The target is a response regulator from Mailhella, possibly a single domain of it.

Target sequence: MEALVITPRPDFWDALRPAFAAHEASLRCVPTLEEGYALLRTSRFDLALLDLDVDTDALRKAAIGVLSINAMVNMASVCGMGEEKFHSAMEGLGLIMDLPRTPDEADIGRLLEALRVIMG

Starting nanobody, numbered sequentially along the chain: QVQLVESGGGLVQAGASLRLSCAASGSYDSSSITSMGWYRQAPGKQRELVAAILTIGDITNYADSVKGRFTISRDRAKNMVYLQMNSLKPEDTAVYYCNFVEFRGFGPYPSWGQGTQVTVSS

Predicted starting complex, target first:
């Protein structure tokens, strides 16, 4: 299982690599959407994590950009917007989960277990 | 589960046109479909995206190699997806697969047709 992480804070995600490894997952971090899109065009990922410090409109545009390249990749956001706001703001875009702004090992476990169920 | 049947493939000469059709049937919730599209696979190569429509906003996307030559469209009433292929090149020779992506439960579920062969001779 391989995750693409689009993030301005790669050191934060580097610290979470053991949590990913505990669920037999690896991650690649890139700093920009453009670099994330380039990798999605050339490599296979099971998950795209959108750790963007942006408003909901920009996040929707980012998610549409991912879907335009590969509508079969699973997506999650890292905004901490809560379930009700997440569903209303991201309706129709097929994001599987929204994580807290500073996710911990339990949050990563919850995400990767949900992903494993989806993938089957 | 959605069932997809492609048609319209064949053998043509370079510069010709073909129109592929994809009929969707079976038991599925059409409102759960997030993407409809076409992929292709040449012998010894990986399956690659050709064109897709995202149902949100009917946003289309094309592989660089087909931009300006291929056009994807859909007929919502008939649950049909089409690929108009103009100015065909030998490099377009492949099996073309229709793909629908449903967002069921928690995640995306792709469905594939059996494929239709397109062969472009010089």
């Amino acid at each position: 299982m391989e995750a693409l992480v689009i993030t301005p804070r790669p050191d934060f995600w580097d610290a979470l690599r053991p949590a990913f490894a505990a669920h037999e997952a690896s991650l690649r971090c890139v700093p920009t959407l453009e670099e994330g899109y380039a990798l999605l065009r050339t490599s296979r990922f099971d998950l795209a994590l959108l750790d963007l410090d942006v408003d909901t409109d920009a996040l929707r545009k980012a998610a549409i950009g991912v879907l335009s390249i590969n509508a079969m990749v699973n997506m999650a956001s890292v905004c901490g917007m809560g379930e009700e706001k997440f569903h209303s703001a991201m309706e129709g875009l097929g994001l599987i989960m929204d994580l807290p702004r500073t996710p911990d090992e339990a949050d990563i476990g919850r995400l990767l277990e949900a992903l494993r169920v989806i993938m089957g | 589960q959605v069932q997809l049947v492609e048609s319209g493939g064949g053998l043509v000469q370079a510069g010709a046109s073909l129109r592929l059709s994809c009929a969707a049937s079976g038991s599925y919730d059409s409102s759960s479909i997030t993407s409809m599209g076409w992929y292709r696979q040449a012998p010894g190569k990986q399956r690659e995206l050709v064109a897709a429509i995202l149902t949100i906003g009917d946003i289309t996307n094309y592989a660089d190699s087909v931009k300006g030559r291929f056009t994807i469209s859909r007929d919502r009433a008939k649950n049909m997806v089409y690929l108009q292929m103009n100015s065909l090149k030998p490099e377009d020779t492949a099996v073309y697969y229709c793909n629908f992506v449903e967002f069921r439960g928690f995640g995306p579920y792709p469905s594939w047709g059996q494929g239709t062969q397109v062969t472009v001779s010089s």

However plausible they seem, all the structures and binding effects here are computed, not measured.

## Candidate 1

Is tyrosine in place of the binder's Phe103 likely to make it stickier toward the target? No, likely less sticky.

Phe103, in CDR3, rests against the target's loop residues Gly94, Leu95 and Ile96. Tyrosine adds only a hydroxyl, yet the variant cannot be placed reliably. That polar group may find no partner on this greasy patch. The starting design remains the running best.

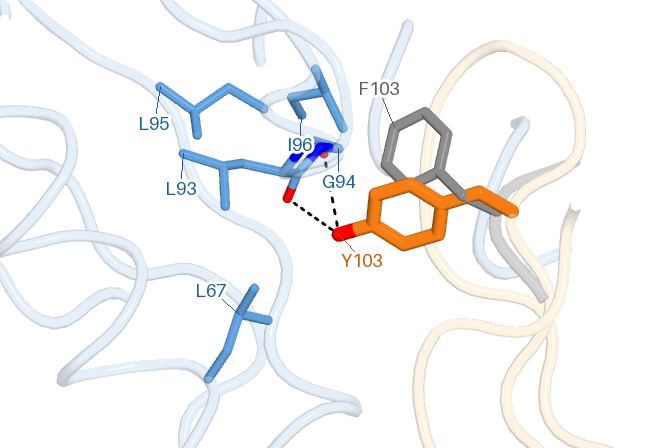
Tyrosine in place of Phe103 near target Gly94, Leu95 and Ile96, with the old side chain gray, the new one orange and target residues blue. Each close-up shows one of several predicted models, with close polar atoms joined by dashes; a bond that most other predictions lack is treated as absent in the text.

## Candidate 2

Is tryptophan in place of both Ile56 and Pro110 an upgrade over the running best? No, it is predicted to be a large downgrade.

The binder's Ile56, in CDR2, meets target Leu93, and its Pro110, in CDR3, meets target Met72. With the swaps, the modelled binding position becomes uncertain. Either bulky ring could crowd a contact suited to a compact side chain, and neither is kept.

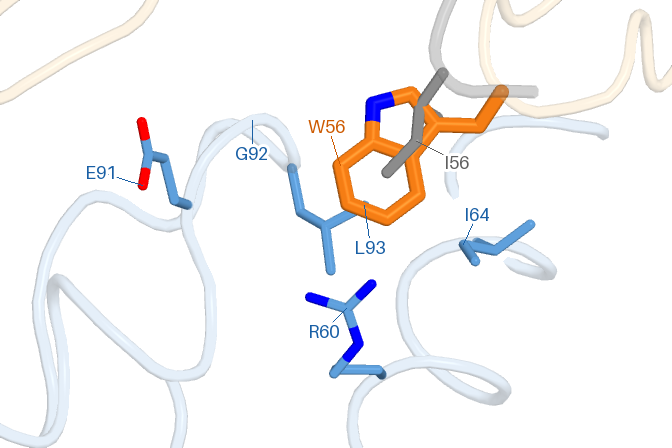
Tryptophan in place of Ile56, with target Ile64, Gly92 and Leu93.

## Candidate 3

Would a variant with histidine in place of Asn99 and tyrosine in place of Phe103 bind better or worse than the running best? Worse; predicted binding drops sharply.

The binder's Asn99, in CDR3, only grazes target Met72, and no dependable arrangement emerges for the variant. The loss exceeds that from Tyr103 alone, suggesting that histidine adds a cost of its own in this setting.

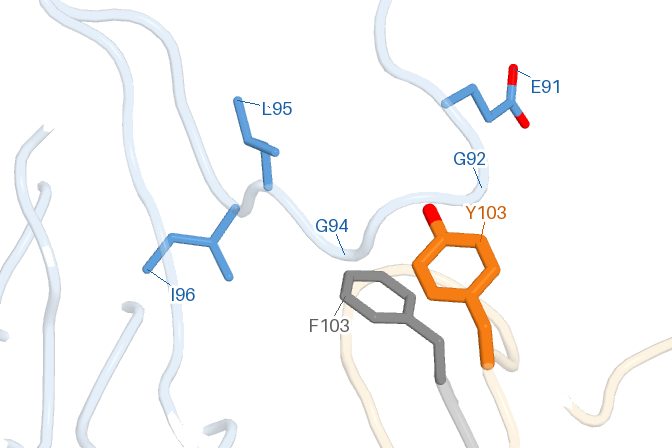
Tyrosine in place of Phe103, with target Gly94, Leu95 and Ile96.

## Candidate 4

Is lysine in place of Pro108 likely to make the binder stickier? No, likely far less sticky.

This CDR3 proline lies against the target's Met72 and Asn74. Proline restrains the backbone, so a flexible lysine may loosen the loop in this setting, although the modelled complex is too uncertain to show it. The starting design still stands.

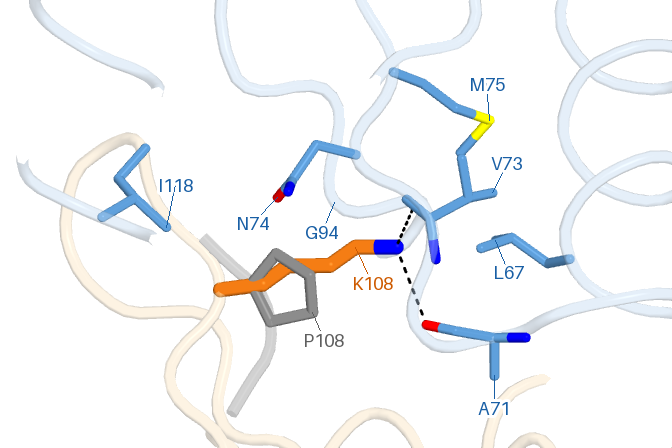
Lysine in place of Pro108, with target Ala71, Val73 and Asn74.

## Candidate 5

Are leucine in place of Ile33, tyrosine in place of Phe103, asparagine in place of Gly107 and lysine in place of Pro108 together an upgrade? Yes, the prediction is a large upgrade.

The binder shifts on the target. Its Tyr103 leaves the patch that phenylalanine occupied, settles against target Leu67 and Leu93, and hydrogen-bonds to the backbone of Ala71. Lys108 keeps the contact with target Met72 and adds hydrogen bonds to that residue's backbone and to Asn74. Leu33, in CDR1, now brushes target Leu67, Gly92 and Leu93, while Asn107 skims Gly94.

Elsewhere, the binder's Gly105 forms a backbone-to-backbone hydrogen bond with target Gly92, and Phe106 reaches target Phe86. The binder's Ile56 trades target Leu93 for Ile64, and its framework Tyr39 leaves target Met72.

Tyr103 and Lys108 each lost ground alone, so the gain seems to depend on the combination, perhaps because the shift gives their polar groups partners. All four swaps enter the new running best.

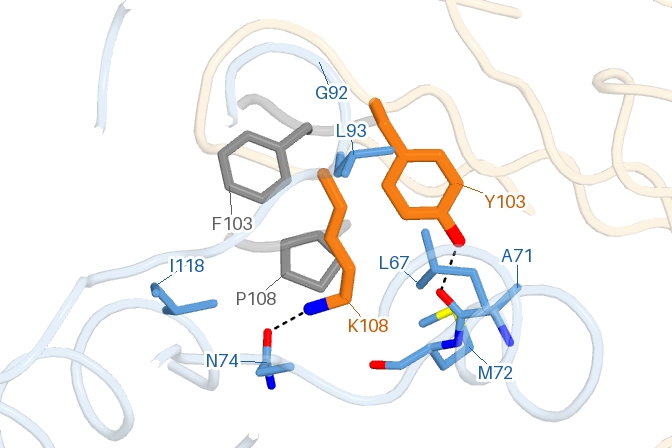
Lysine in place of Pro108 and tyrosine in place of Phe103, with target Leu67, Ala71, Met72, Asn74 and Leu93.

## Candidate 6

Would isoleucine in place of Leu54, arginine in place of Tyr103, alanine in place of Gly105 and serine in place of Asn107 leave binding better or worse? Worse; the computed drop is steep.

The binder's Leu54, in CDR2, leans on target Leu67 and Ser68, but the variant finds no convincing fit. Arginine would bring charge between the target's leucines, and alanine might disturb the backbone bond to target Gly92. No single swap can be blamed.

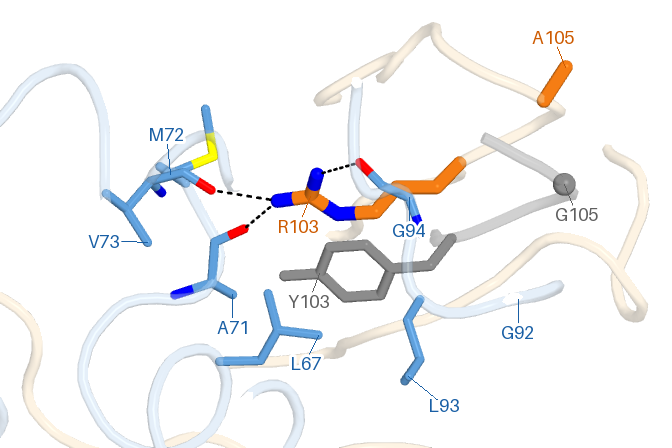
Arginine in place of Tyr103 and alanine in place of Gly105, with target Leu67, Ala71, Gly92 and Leu93.

## Candidate 7

Is phenylalanine in place of Ile56 likely to make the binder stickier? No, likely much less sticky.

Ile56 now sits against Ile64 on a target helix, and the swap leaves the binder's placement in doubt. Both side chains are hydrophobic, so size or shape is the probable problem, consistent with the earlier candidate carrying tryptophan here.

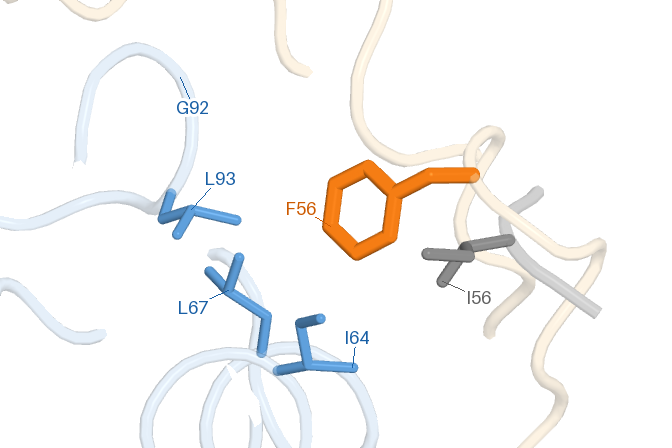
Phenylalanine in place of Ile56, with target Ile64, Leu67 and Leu93.

## Candidate 8

Are isoleucine in place of Leu33, tyrosine in place of Ser35, leucine in place of Asn61 and histidine in place of Tyr103 an upgrade? No, they are modelled as a severe downgrade.

The binder's Ser35, in CDR1, lightly touches target Ala71, and its Asn61, in CDR2, meets target Ile69. The variant has no trustworthy docked position. Histidine may cover the target's leucines poorly and Tyr35 may be too large, but the effects cannot be separated.

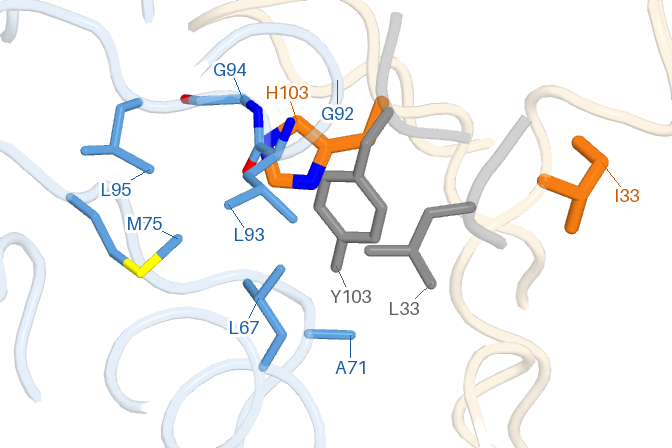
Histidine in place of Tyr103 and isoleucine in place of Leu33, laid onto the earlier design's pose beside target Leu67, Ala71 and Leu93.

## Candidate 9

Would a variant with serine in place of Tyr103 bind better or worse than the running best? Worse; binding is expected to fall a long way.

Serine keeps a hydroxyl but has neither the ring to cover target Leu67 and Leu93 nor, probably, the reach to bond with Ala71. No reliable complex is predicted. This lone swap suggests that a hydroxyl is not enough here.

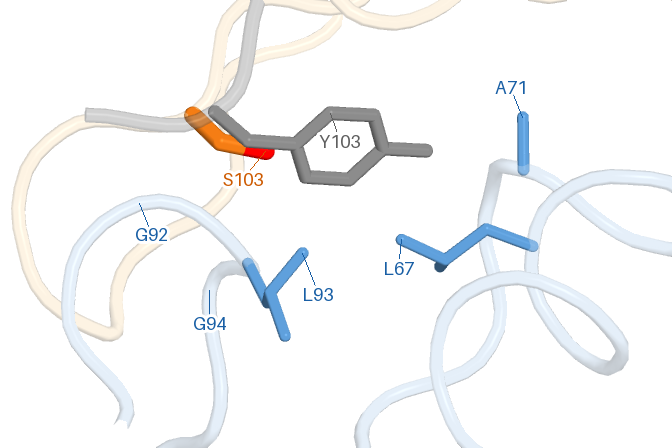
Serine in place of Tyr103, laid onto the earlier design's pose beside target Leu67, Ala71 and Leu93.

## Candidate 10

Are asparagine in place of Ser35 and histidine in place of Lys108 likely to make the binder stickier? No, likely far less sticky.

The binder's Ser35 makes only a glancing contact with target Ala71, whereas Lys108 bonds to the target's Met72 backbone and Asn74. The variant cannot be positioned with confidence. Losing the lysine is the more obvious suspect, though this pair alone cannot settle that.

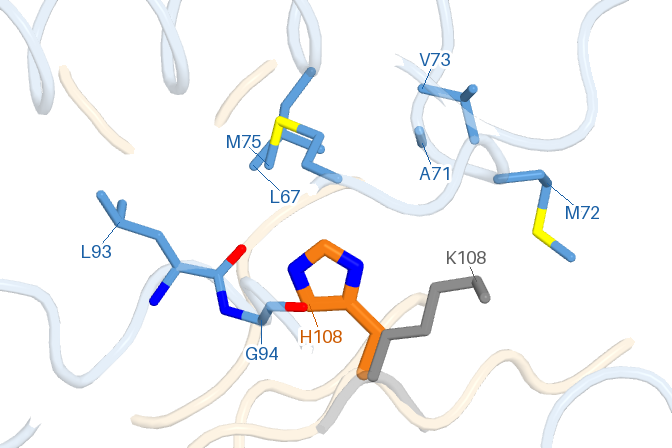
Histidine in place of Lys108, laid onto the earlier design's pose beside target Ala71, Met72 and Val73.

## Candidate 11

Are asparagine in place of Ser35 and leucine in place of Met36 an upgrade over the running best? Yes, they are a predicted upgrade.

The binder's Asn35 sits firmly against target Ala71 and hydrogen-bonds to the backbone of Leu67, which the shorter serine did not do. Its CDR1 neighbour at 36 makes no lasting target contact before or after. The binder's Val101 loosens from target Ala71, and its Trp112 from Met72. The new bond plausibly explains the gain, but leucine could help from within the fold. Both swaps carry forward.

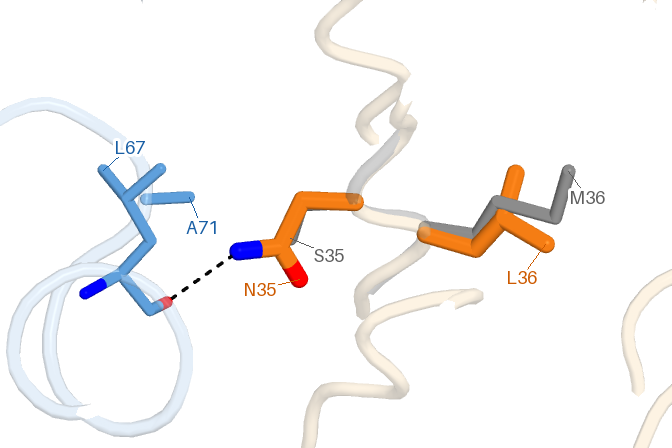
Asparagine in place of Ser35 and leucine in place of Met36, with target Leu67 and Ala71.

## Candidate 12

Would histidine in place of Leu33, methionine in place of Val101, tryptophan in place of Tyr103 and alanine in place of Phe106 leave binding better or worse? Worse; predicted binding falls heavily.

The binder's Leu33 and Val101 touch the target only lightly, but Phe106 spans target Phe86, His87, Met90, Glu91 and Leu95. Alanine cannot fill that space, and tryptophan lacks Tyr103's hydroxyl. Either could matter, though the variant's placement is too doubtful to say.

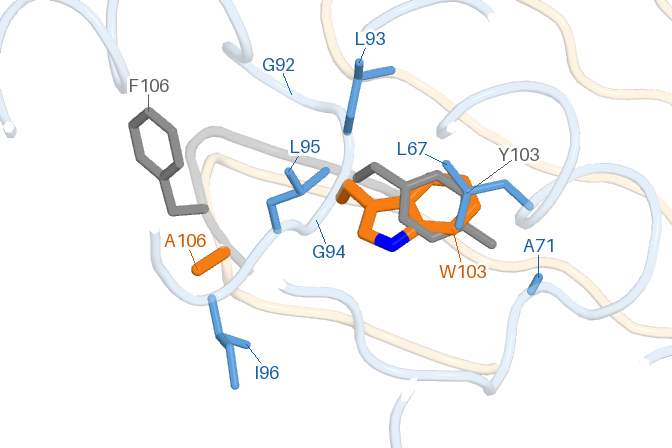
Tryptophan in place of Tyr103 and alanine in place of Phe106, with target Leu67, Ala71, Leu93 and Leu95.

## Candidate 13

Is histidine in place of Lys108 likely to make the binder stickier? No, likely much less sticky.

This swap alone unsettles the modelled complex. A short, stiff histidine probably cannot lie along target Met72 while bonding to its backbone and to Asn74, as lysine does. That points to histidine as the liability in Candidate 10 too.

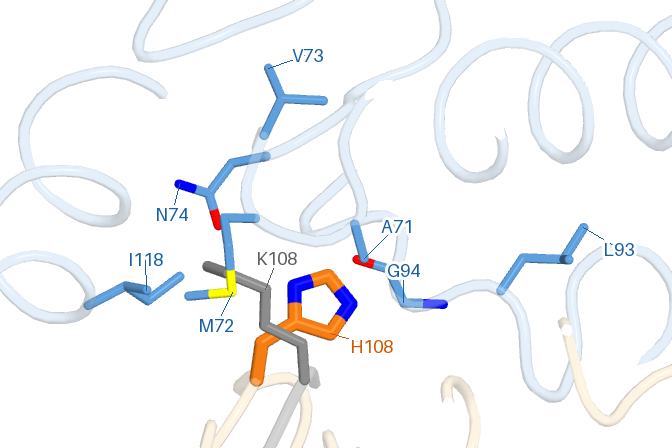
Histidine in place of Lys108, with target Met72, Val73 and Asn74.

## Candidate 14

Are phenylalanines in place of Asn35 and Pro110 an upgrade over the running best? No, they are computed to be a major downgrade.

The binder still docks, with Phe35 against target Ala71 and Phe110 against target Met72, but the bond to the target's Leu67 backbone is gone. The binder's Leu54 loses target Ile64 and Leu67, and its Ile56 also loses Ile64. Its Asn61 gains a bond to the target's Ser68 backbone and its Val101 regains Ala71, evidently too little compensation. The rings may pry CDR2 away from part of the helix.

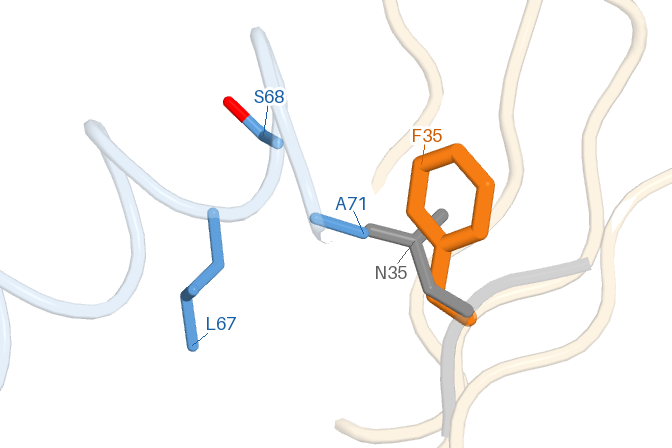
Phenylalanine in place of Asn35, with target Leu67, Ser68 and Ala71.

## Candidate 15

Would phenylalanine in place of Leu54, leucine in place of Asn99, asparagine in place of Gly105 and glutamine in place of Asn107 leave binding better or worse? Worse; the expected loss is large.

The binder's Leu54 nestles against target Ile64, Leu67 and Ser68, and its Gly105 bonds to target Gly92, while Asn99 and Asn107 are marginal contacts. No clear binding arrangement survives. Crowding at 54 or backbone strain at 105 could be responsible.

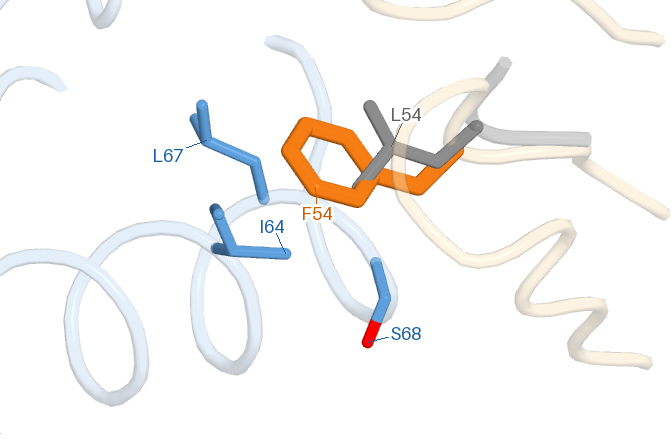
Phenylalanine in place of Leu54, laid onto the earlier design's pose beside target Ile64, Leu67 and Ser68.

## Candidate 16

Are isoleucine in place of Asn35, phenylalanine in place of Leu54, glutamine in place of Asn107 and methionine in place of Pro110 likely to make the binder stickier? No, likely far less sticky.

Isoleucine's side chain cannot replace the hydrogen bond to target Leu67, phenylalanine may again crowd the helix, and methionine removes a rigid contact with target Met72. The modelled placement is unreliable, so the cause stays open and the running best is unchanged.

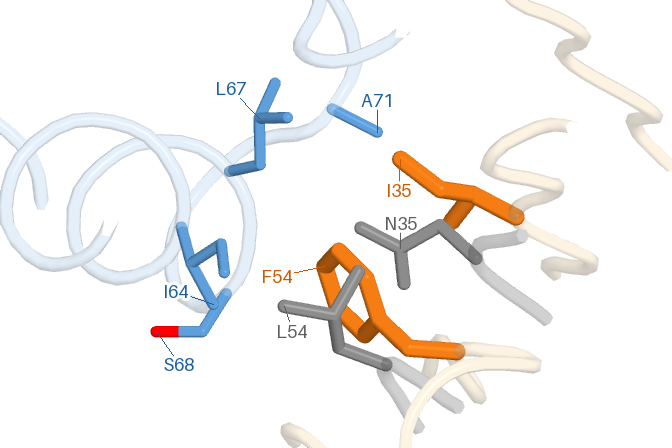
Phenylalanine in place of Leu54 and isoleucine in place of Asn35, with target Ile64, Leu67, Ser68 and Ala71.

## Candidate 17

Is tyrosine in place of Thr34 an upgrade over the running best? Yes, it is a predicted upgrade.

Neither side chain at this CDR1 position stays in touch with the target, so direct contacts do not explain the gain. The binder's Asn61 does acquire a hydrogen bond to the target's Ser68 backbone, hinting at an indirect adjustment of the loops. The swap is kept.

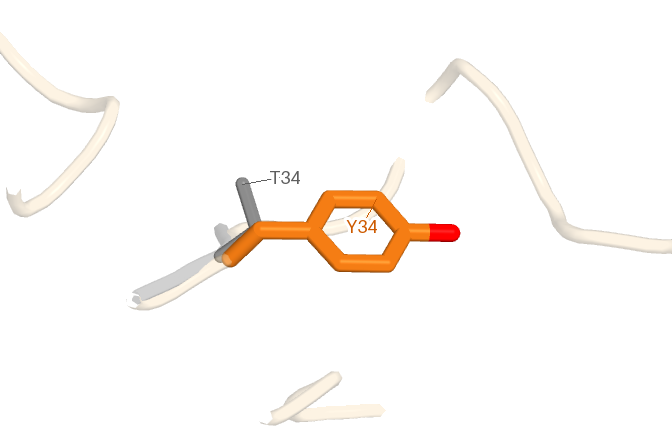
Tyrosine in place of Thr34, with no target residue close enough to be drawn.

## The overall best

Candidate 17 is the overall best, with a confidently modelled interface and predicted binding far better than the start. It carries the swaps to Leu33, Tyr34, Asn35, Leu36, Tyr103, Asn107 and Lys108.

Final sequence: QVQLVESGGGLVQAGASLRLSCAASGSYDSSSLYNLGWYRQAPGKQRELVAAILTIGDITNYADSVKGRFTISRDRAKNMVYLQMNSLKPEDTAVYYCNFVEYRGFNKYPSWGQGTQVTVSS

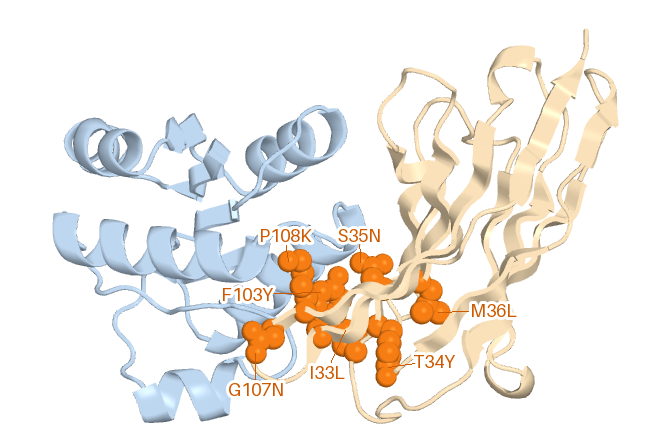
The whole final complex, with the target pale blue, the binder pale orange and side chains that differ from the start as orange spheres.

## What the target wants

The predictions favor hydrophobic contact combined with hydrogen bonds to the target's exposed backbone. In CDR3, they favor tyrosine at 103 for target Leu67, Leu93 and Ala71, and a long hydrogen-bond donor, lysine, at 108 for target Met72 and Asn74. These two help only as part of a combination that includes Leu33 and Asn107. The binder's Gly105 supplies a backbone bond to target Gly92, Phe106 covers the patch around target Phe86 and Met90, and Pro110 meets target Met72.

Along the target's helix from Ile64 to Ile69, the predictions favor medium-sized aliphatic side chains at binder positions 54 and 56, and asparagines at 35 and 61 to bond with the backbone. Tyr34 appears to help indirectly.

The clearest swaps to avoid are phenylalanine at 56, serine at 103 and histidine at 108, each a large predicted loss alone. Aromatic rings at 35, 54 or 110, and replacements for Gly105 or Phe106, also fare poorly, though only ever alongside other swaps.